Fitting a minibinder to a Streptomyces MftR domain

A phenylalanine sits among the arginines and leucines of a mostly helical surface on our target, an MftR C-terminal domain-containing protein from an unclassified Streptomyces. Against this surface lies a 73-residue helical minibinder. All structures here are computed, and each effect reflects a model's rating of the interface, not a measurement.

Target sequence: MMDALRKAVVEFNRFDPAVVPWHRQRMTLILRVPTLQADSAVRYASWRALVTRFAARRLDRPVSDLLPRLIGSTVLAACVAAYEQWLSDEDADLCGLLDLAIRQLAAGYGEAALRA

Starting binder: MSDDDLDKELLLQLLGLKKIMEKKAARPKKSQEDMMENIREQFKAQDEFEKEFEALSDEEKLKLIEEFDKKLQ

A model of the two together, with the target as the first chain:
């Protein structure tokens, strides 16, 4: 499950080099401009819910269970952390940072916990 | 749906949200305010897409996955 989620999130964030400068500016506005942060929070709640629903279906558990909620919340937080690092370092590899961040989450969950 | 179908559904949904975001990347930006308004419009379009996608039946989602698989060849 976490392997599939990691791959999908990485592909979702793979941009043509020509788009990258625009995407840096866009993410700077989304993460750092107060007058946009309320709109961003609403949009990101929907993204978190999308991941929670995926996790719940893969685990065969209700979306209201702790583990699907936790996966949705931590994957979003890992993505935000990767993006903040990427915005702070012009030479950083966004897809590499996302891959690393979600691999760290997967290691923390352990296979037995993901079965529960 | 199988675990493989669920994984493909996730990717398909995320790529659809990405396509909506990328539509604005092709337009020249003149100001920060223009870009912020475009982000808000893009968020609305993504919310609508997600709502429509989640309203699809399992059968409809499987048809989209099958079509997507053909494009990956």

Mutations always refer to the binder. Each mutant is built from and compared with the incumbent, the best design so far, which it replaces only by ranking higher.

What happens with K18->E and K24->R, both in helix 1? Predicted binding is far weaker. K18 hydrogen-bonds to the backbone of target E11 and R14 and lies against F12 and F15, while K24 only grazes target W22. The mutant cannot be placed reliably, but backbone carbonyls would plausibly favor lysine over glutamate.

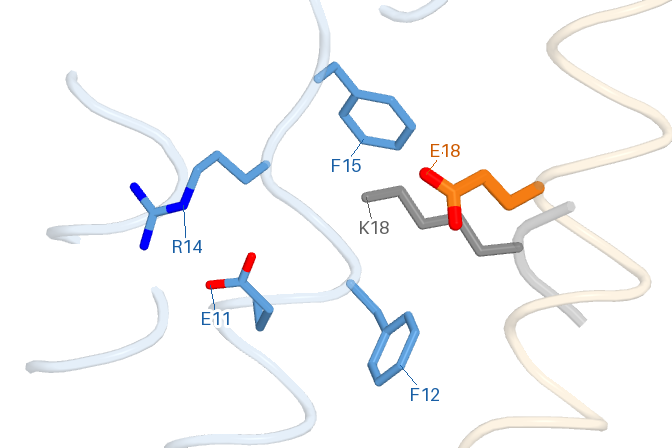
K18->E near target E11, F12, R14 and F15, with the old side chain gray, the new one orange and target residues blue. In every panel, a dashed line is a polar contact in that particular model; the description keeps to bonds found in a majority of the models.

How do L14->M in helix 1 and Q42->M in helix 2 fare? The mutant ranks higher and becomes the incumbent. Position 14 keeps target A8 and F12 and trades L50 for V9 and W47, so flexible methionine may suit this hydrophobic patch. Position 42 swaps a hydrogen bond to target R26 for packing against it. Either mutation could be responsible.

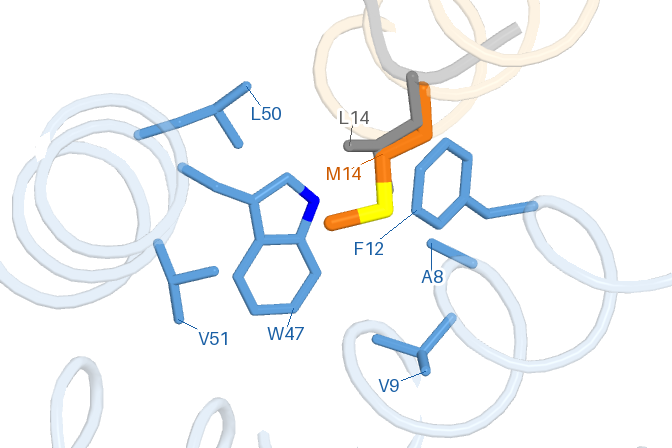
L14->M among target A8, V9, F12, W47 and L50.

What about E9->W with L10->E in helix 1? This pair is expected to hurt badly, and no dependable pose emerges. E9 had a salt bridge to target R57, and L10 rested on target L5, A8 and F54. Losing an ion pair and pushing a charge into a greasy patch are both likely costs.

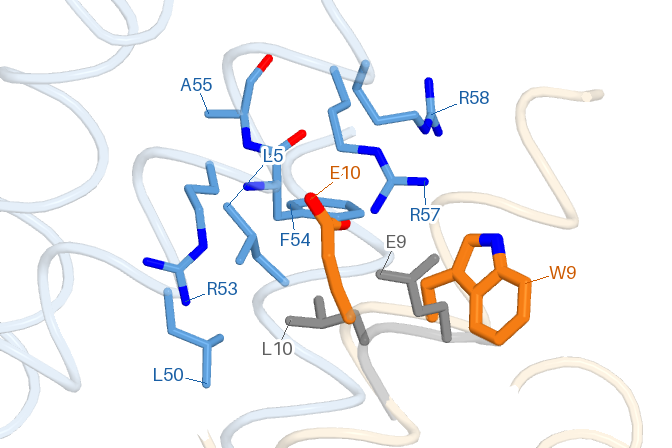
L10->E and E9->W laid onto the earlier pose, near target L5, F54 and R57.

And L10->F with L11->M, in the same helix? The ranking is essentially unchanged. F10 keeps the leucine's partners and adds target L50 and V51, while M11 touches target A8 and E11 as before. The patch seems to accept a larger hydrophobe, but more contact need not mean a better design.

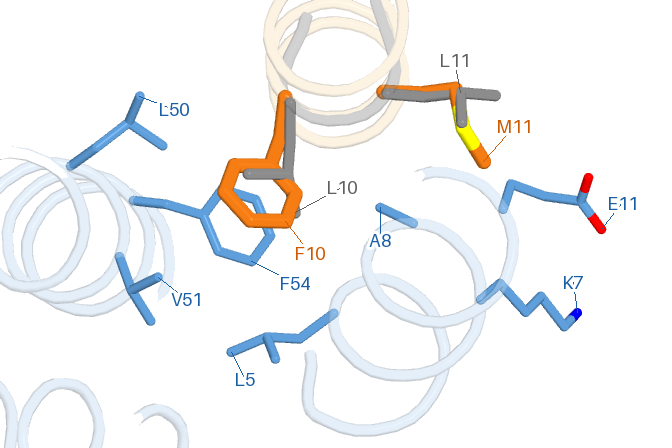
L10->F and L11->M beside target L5, A8, E11, L50, V51 and F54.

Where do L6->Q and L15->K, also in helix 1, leave the design? It ranks lower. L6 lay against target R57 and R58; glutamine keeps the former and hydrogen-bonds to the latter. K15 loses the leucine's contact with target E11. Arginine has a nonpolar stem, which may prefer leucine to a polar neighbor.

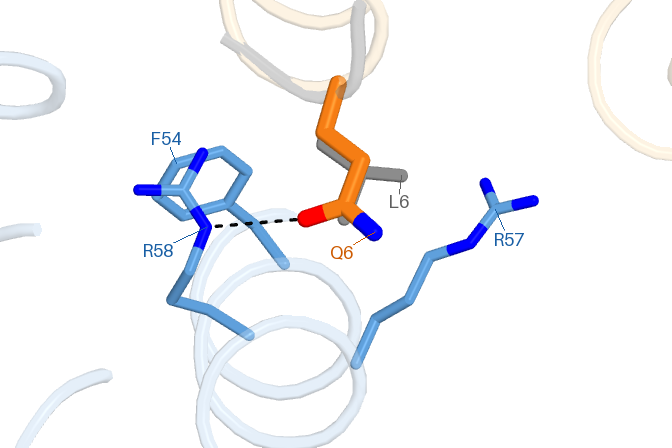
L6->Q next to target F54, R57 and R58.

What follows from M21->R in helix 1 and E50->Q in helix 2? Predicted binding is stronger, and this mutant takes over as incumbent. R21 retains contact with target F12, F15 and R26 and adds a hydrogen bond to the F12 backbone, despite the like charge of R26. Q50 turns a salt bridge with target R43 into a hydrogen bond, bonds to the S46 backbone and touches target S46 and L50. The backbone bonds may explain the gain, though neither mutation is tested alone.

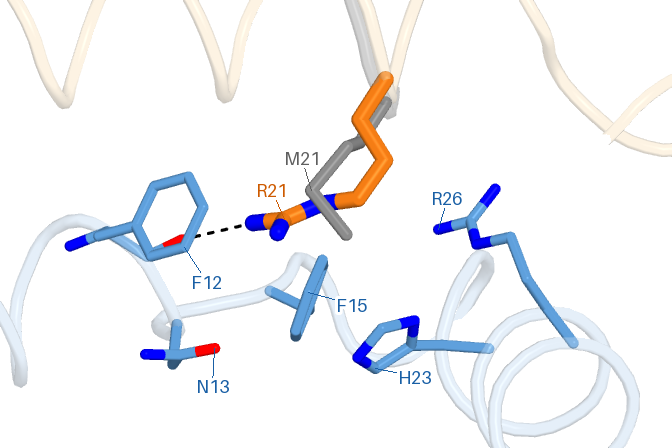
M21->R beside target F12, F15 and R26.

How does K18->E behave alongside D58->N in helix 3? The mutant ranks much lower. E18 still touches target F12 but loses the backbone bonds to E11 and R14, and N58 gives up a salt bridge with target R57. Both mutants carrying E18 fall sharply, which casts suspicion on it.

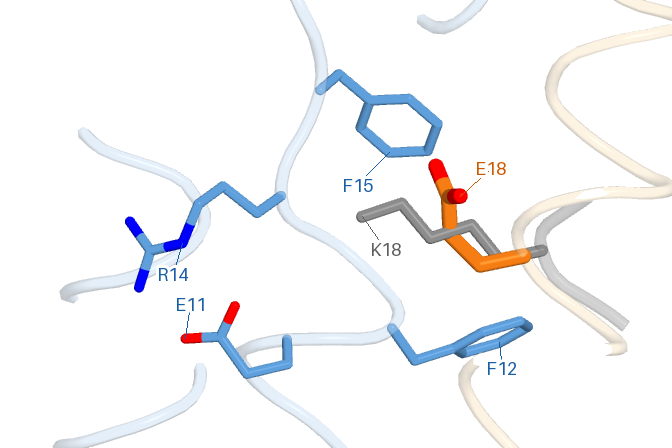
K18->E near target E11, F12 and R14.

What do D3->N in helix 1 and M35->K in helix 2 do? Predicted binding holds about level. N3 stays against target R58 without the salt bridge. K35 preserves methionine's contacts with target W22 and L29, probably through its long carbon chain, and hydrogen-bonds to Q25. Both positions appear tolerant, unless a gain masks a loss.

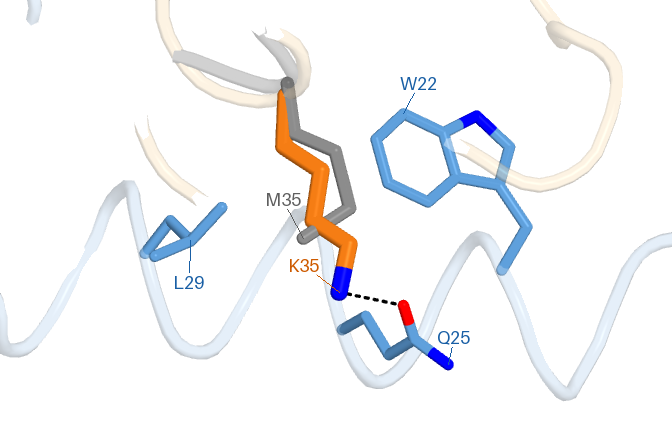
M35->K beside target W22, Q25 and L29.

Now what of K18->M in helix 1 with E54->P in helix 2? Together they are expected to hurt. Methionine touches target F12 but cannot replace lysine's backbone bonds. Proline abandons the salt bridge to target R53 and may distort the helix, and binder D58 also loses target R57.

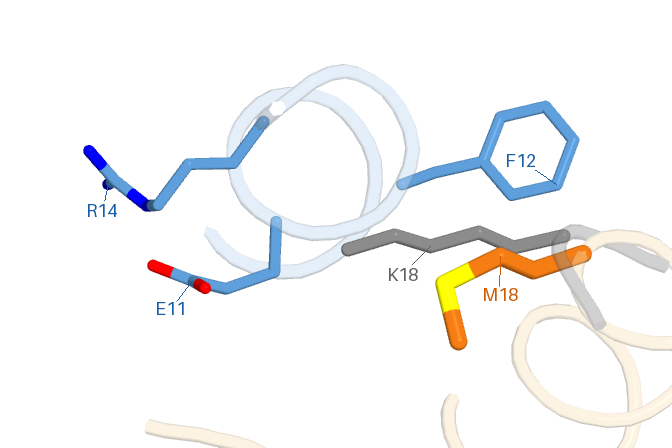
K18->M near target E11, F12 and R14.

What comes of M14->W in helix 1 and F43->Q in helix 2? Predicted binding drops steeply. Tryptophan adds target A8, V9, L50 and V51 to the F12 and W47 that methionine touches. Glutamine, however, keeps only target R43, whereas the phenylalanine also met I30, D39 and S40. The missing ring is a likely cause, although crowding by tryptophan is possible too.

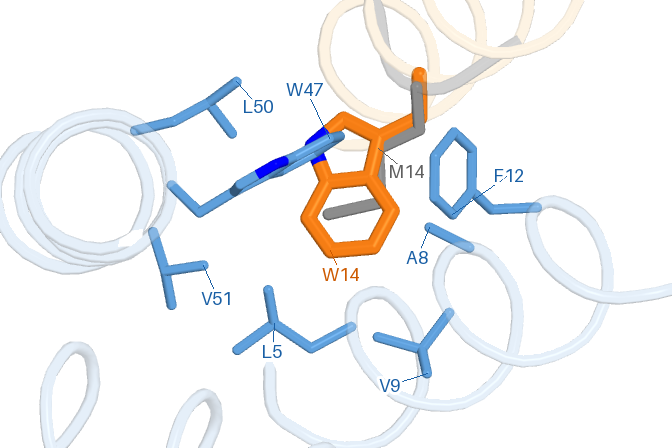
M14->W among target A8, V9, F12, W47, L50 and V51.

How about A26->F, in the loop after helix 1, with F43->Y? The mutant ranks about even. F26 settles against target W22, which alanine only brushed. Y43 keeps all of phenylalanine's partners and hydrogen-bonds to target S40, consistent with the ring mattering more than the hydroxyl.

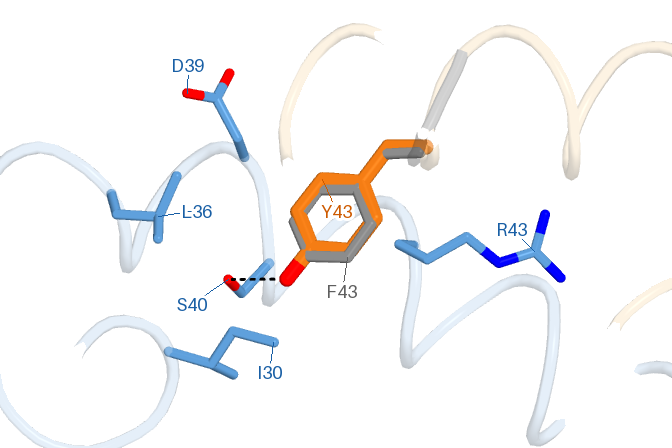
F43->Y among target I30, D39, S40 and R43.

Where does L17->I in helix 1 with F43->R land? It ranks far lower. I17 keeps target F12 and gains W47. The new arginine forms a salt bridge with target D39 and a hydrogen bond with S40, but sits close to the target's own R43. Repulsion and the loss of the ring may outweigh those bonds.

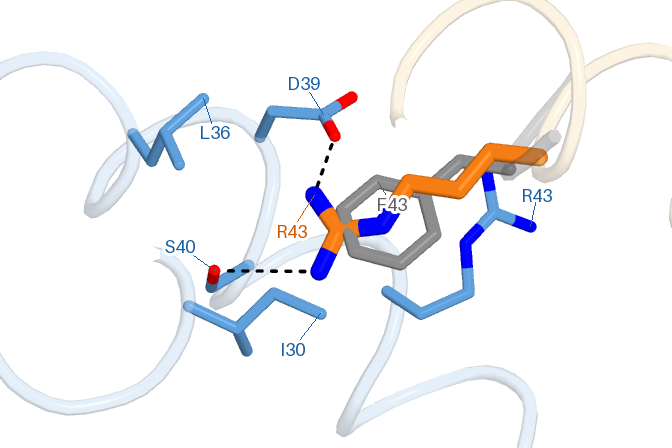
F43->R near target I30, D39, S40 and R43.

What is the effect of I39->Q and E54->Q in helix 2? Predicted binding is weaker. I39 nestles among target R26, L29, I30 and L36; glutamine loses L29 and hydrogen-bonds to R26. Q54 touches target R53 without a salt bridge. A polar group among hydrophobes and a missing charge could each contribute.

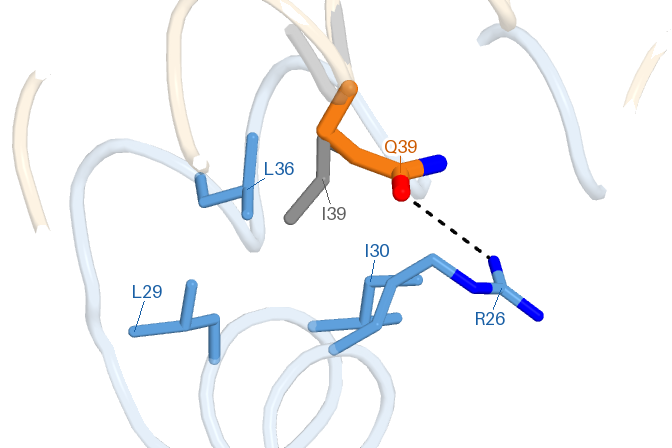
I39->Q among target R26, L29, I30 and L36.

And if L11->F in helix 1 joins Q50->K in helix 2? A large drop in ranking follows. F11 adds target E11 to its contact with A8. K50 still bonds to target S46 and touches W47 and L50, but loses the bond to R43. A positive charge may be unwelcome near that arginine, though the bulkier F11 cannot be cleared.

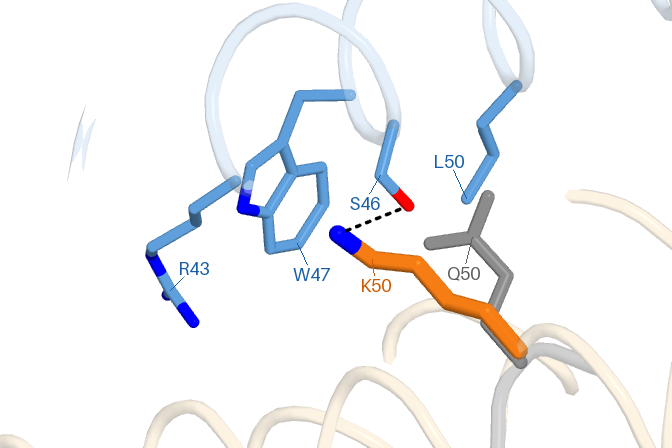
Q50->K near target R43, S46, W47 and L50.

How do L6->H and L15->P in helix 1 turn out? They are expected to hurt severely, leaving no trustworthy pose. L6 had rested on target R57 and R58, while L15 has no lasting target contact in the incumbent. Proline could nonetheless disrupt the helix that carries its neighbors to the target.

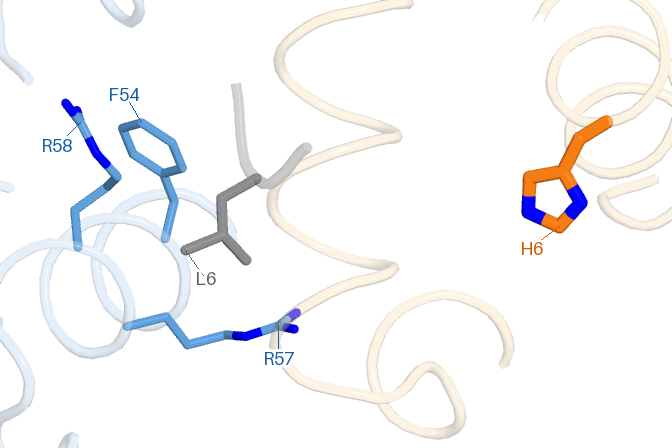
L6->H laid onto the earlier pose, beside target F54, R57 and R58.

What about I39->V and Q46->V in helix 2? Predicted binding scarcely moves. V39 loses target L29 but keeps R26, I30 and L36, and V46 still touches target R43 without the earlier backbone hydrogen bond. Since Q39 also lost L29, staying nonpolar may matter more than that contact.

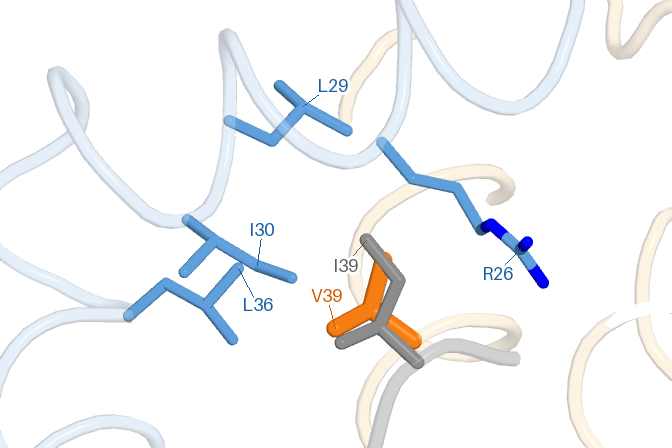
I39->V among target R26, L29, I30 and L36.

What does F43->R do when paired with Q32->Y, also in helix 2? Predicted binding is much weaker. Y32 touches target L29 as glutamine did. The arginine keeps the ring's partners and bonds to target S40, so its contacts alone do not explain the fall. Still, every mutant lacking an aromatic at 43 ranks far lower, and each loses binder R40's bond to the target T35 backbone.

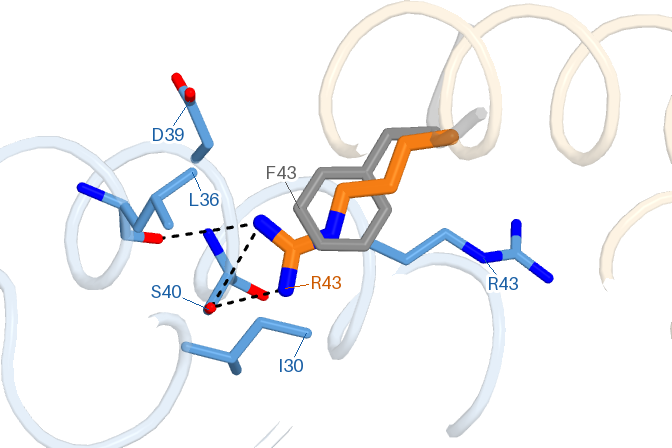
F43->R beside target I30, D39, S40 and R43.

How do D7->N in helix 1 and E54->S in helix 2 compare with the incumbent? The mutant ranks lower. N7 keeps target A4, loses F54 and reduces a salt bridge with R58 to a hydrogen bond. S54 no longer holds target R53. All replacements of E54 accompany a decline, suggesting that its charge is useful.

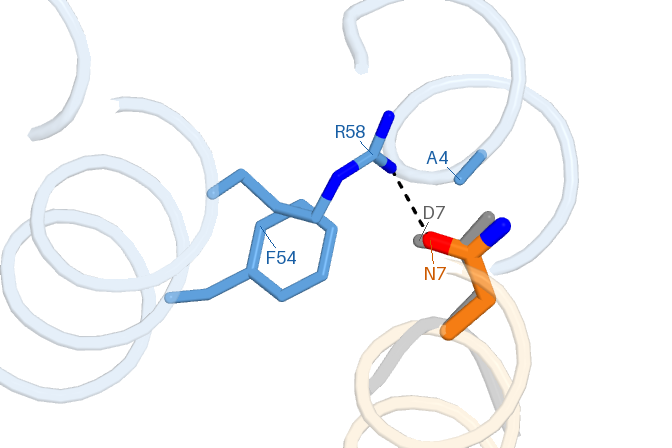
D7->N near target A4, F54 and R58.

What happens with D7->Q in helix 1 and D47->W in helix 2? They are expected to hurt. Q7 retains only target A4, losing F54 and R58. W47 gives up the salt bridge to target R43 and merely skims V42, R43 and S46. Again, acids seem the better partners for these arginines.

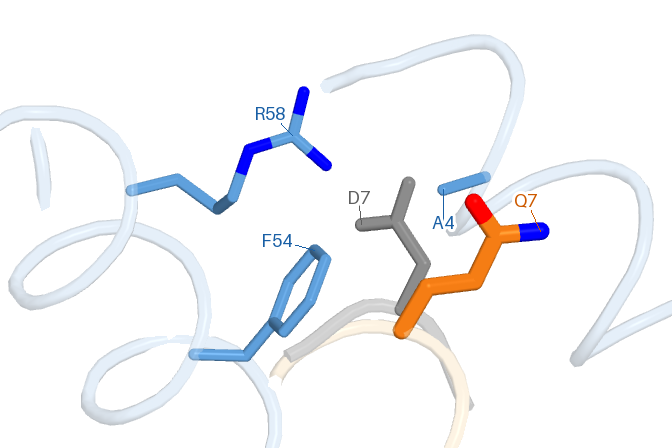
D7->Q near target A4, F54 and R58.

The best design overall carries L14->M, Q42->M, M21->R and E50->Q. It ranks above the start, and its interface is predicted with confidence.

Final binder: MSDDDLDKELLLQMLGLKKIREKKAARPKKSQEDMMENIREMFKAQDEFQKEFEALSDEEKLKLIEEFDKKLQ

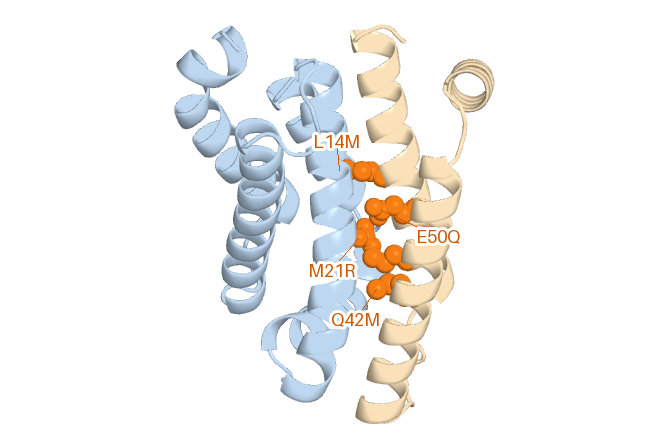
The final complex, with the target pale blue, the binder pale orange and side chains that differ from the start as orange spheres.

What does this target want? Because the mutations come in pairs, advice on single positions is inferred. In binder helix 1, the predictions favor leucine at 6, leucine or phenylalanine at 10, and methionine at 14 against target F12 and W47, with K18 and R21 bonding to the target backbone around F12. In helix 2 they favor a small branched hydrophobe at 39, methionine at 42, phenylalanine or tyrosine at 43, and neutral glutamine at 50. Acids at 7, 47 and 54, and perhaps 9 and 58, suit the target's arginines.

The predictions disfavor an acid at 10 or 18, a positive charge at 43 or 50, loss of the ring at 43, glutamine at 39 and proline in the binding helices. Binder positions 3, 35 and 46 look more forgiving, and extra bulk at the interface brings no predicted gain in these mutants.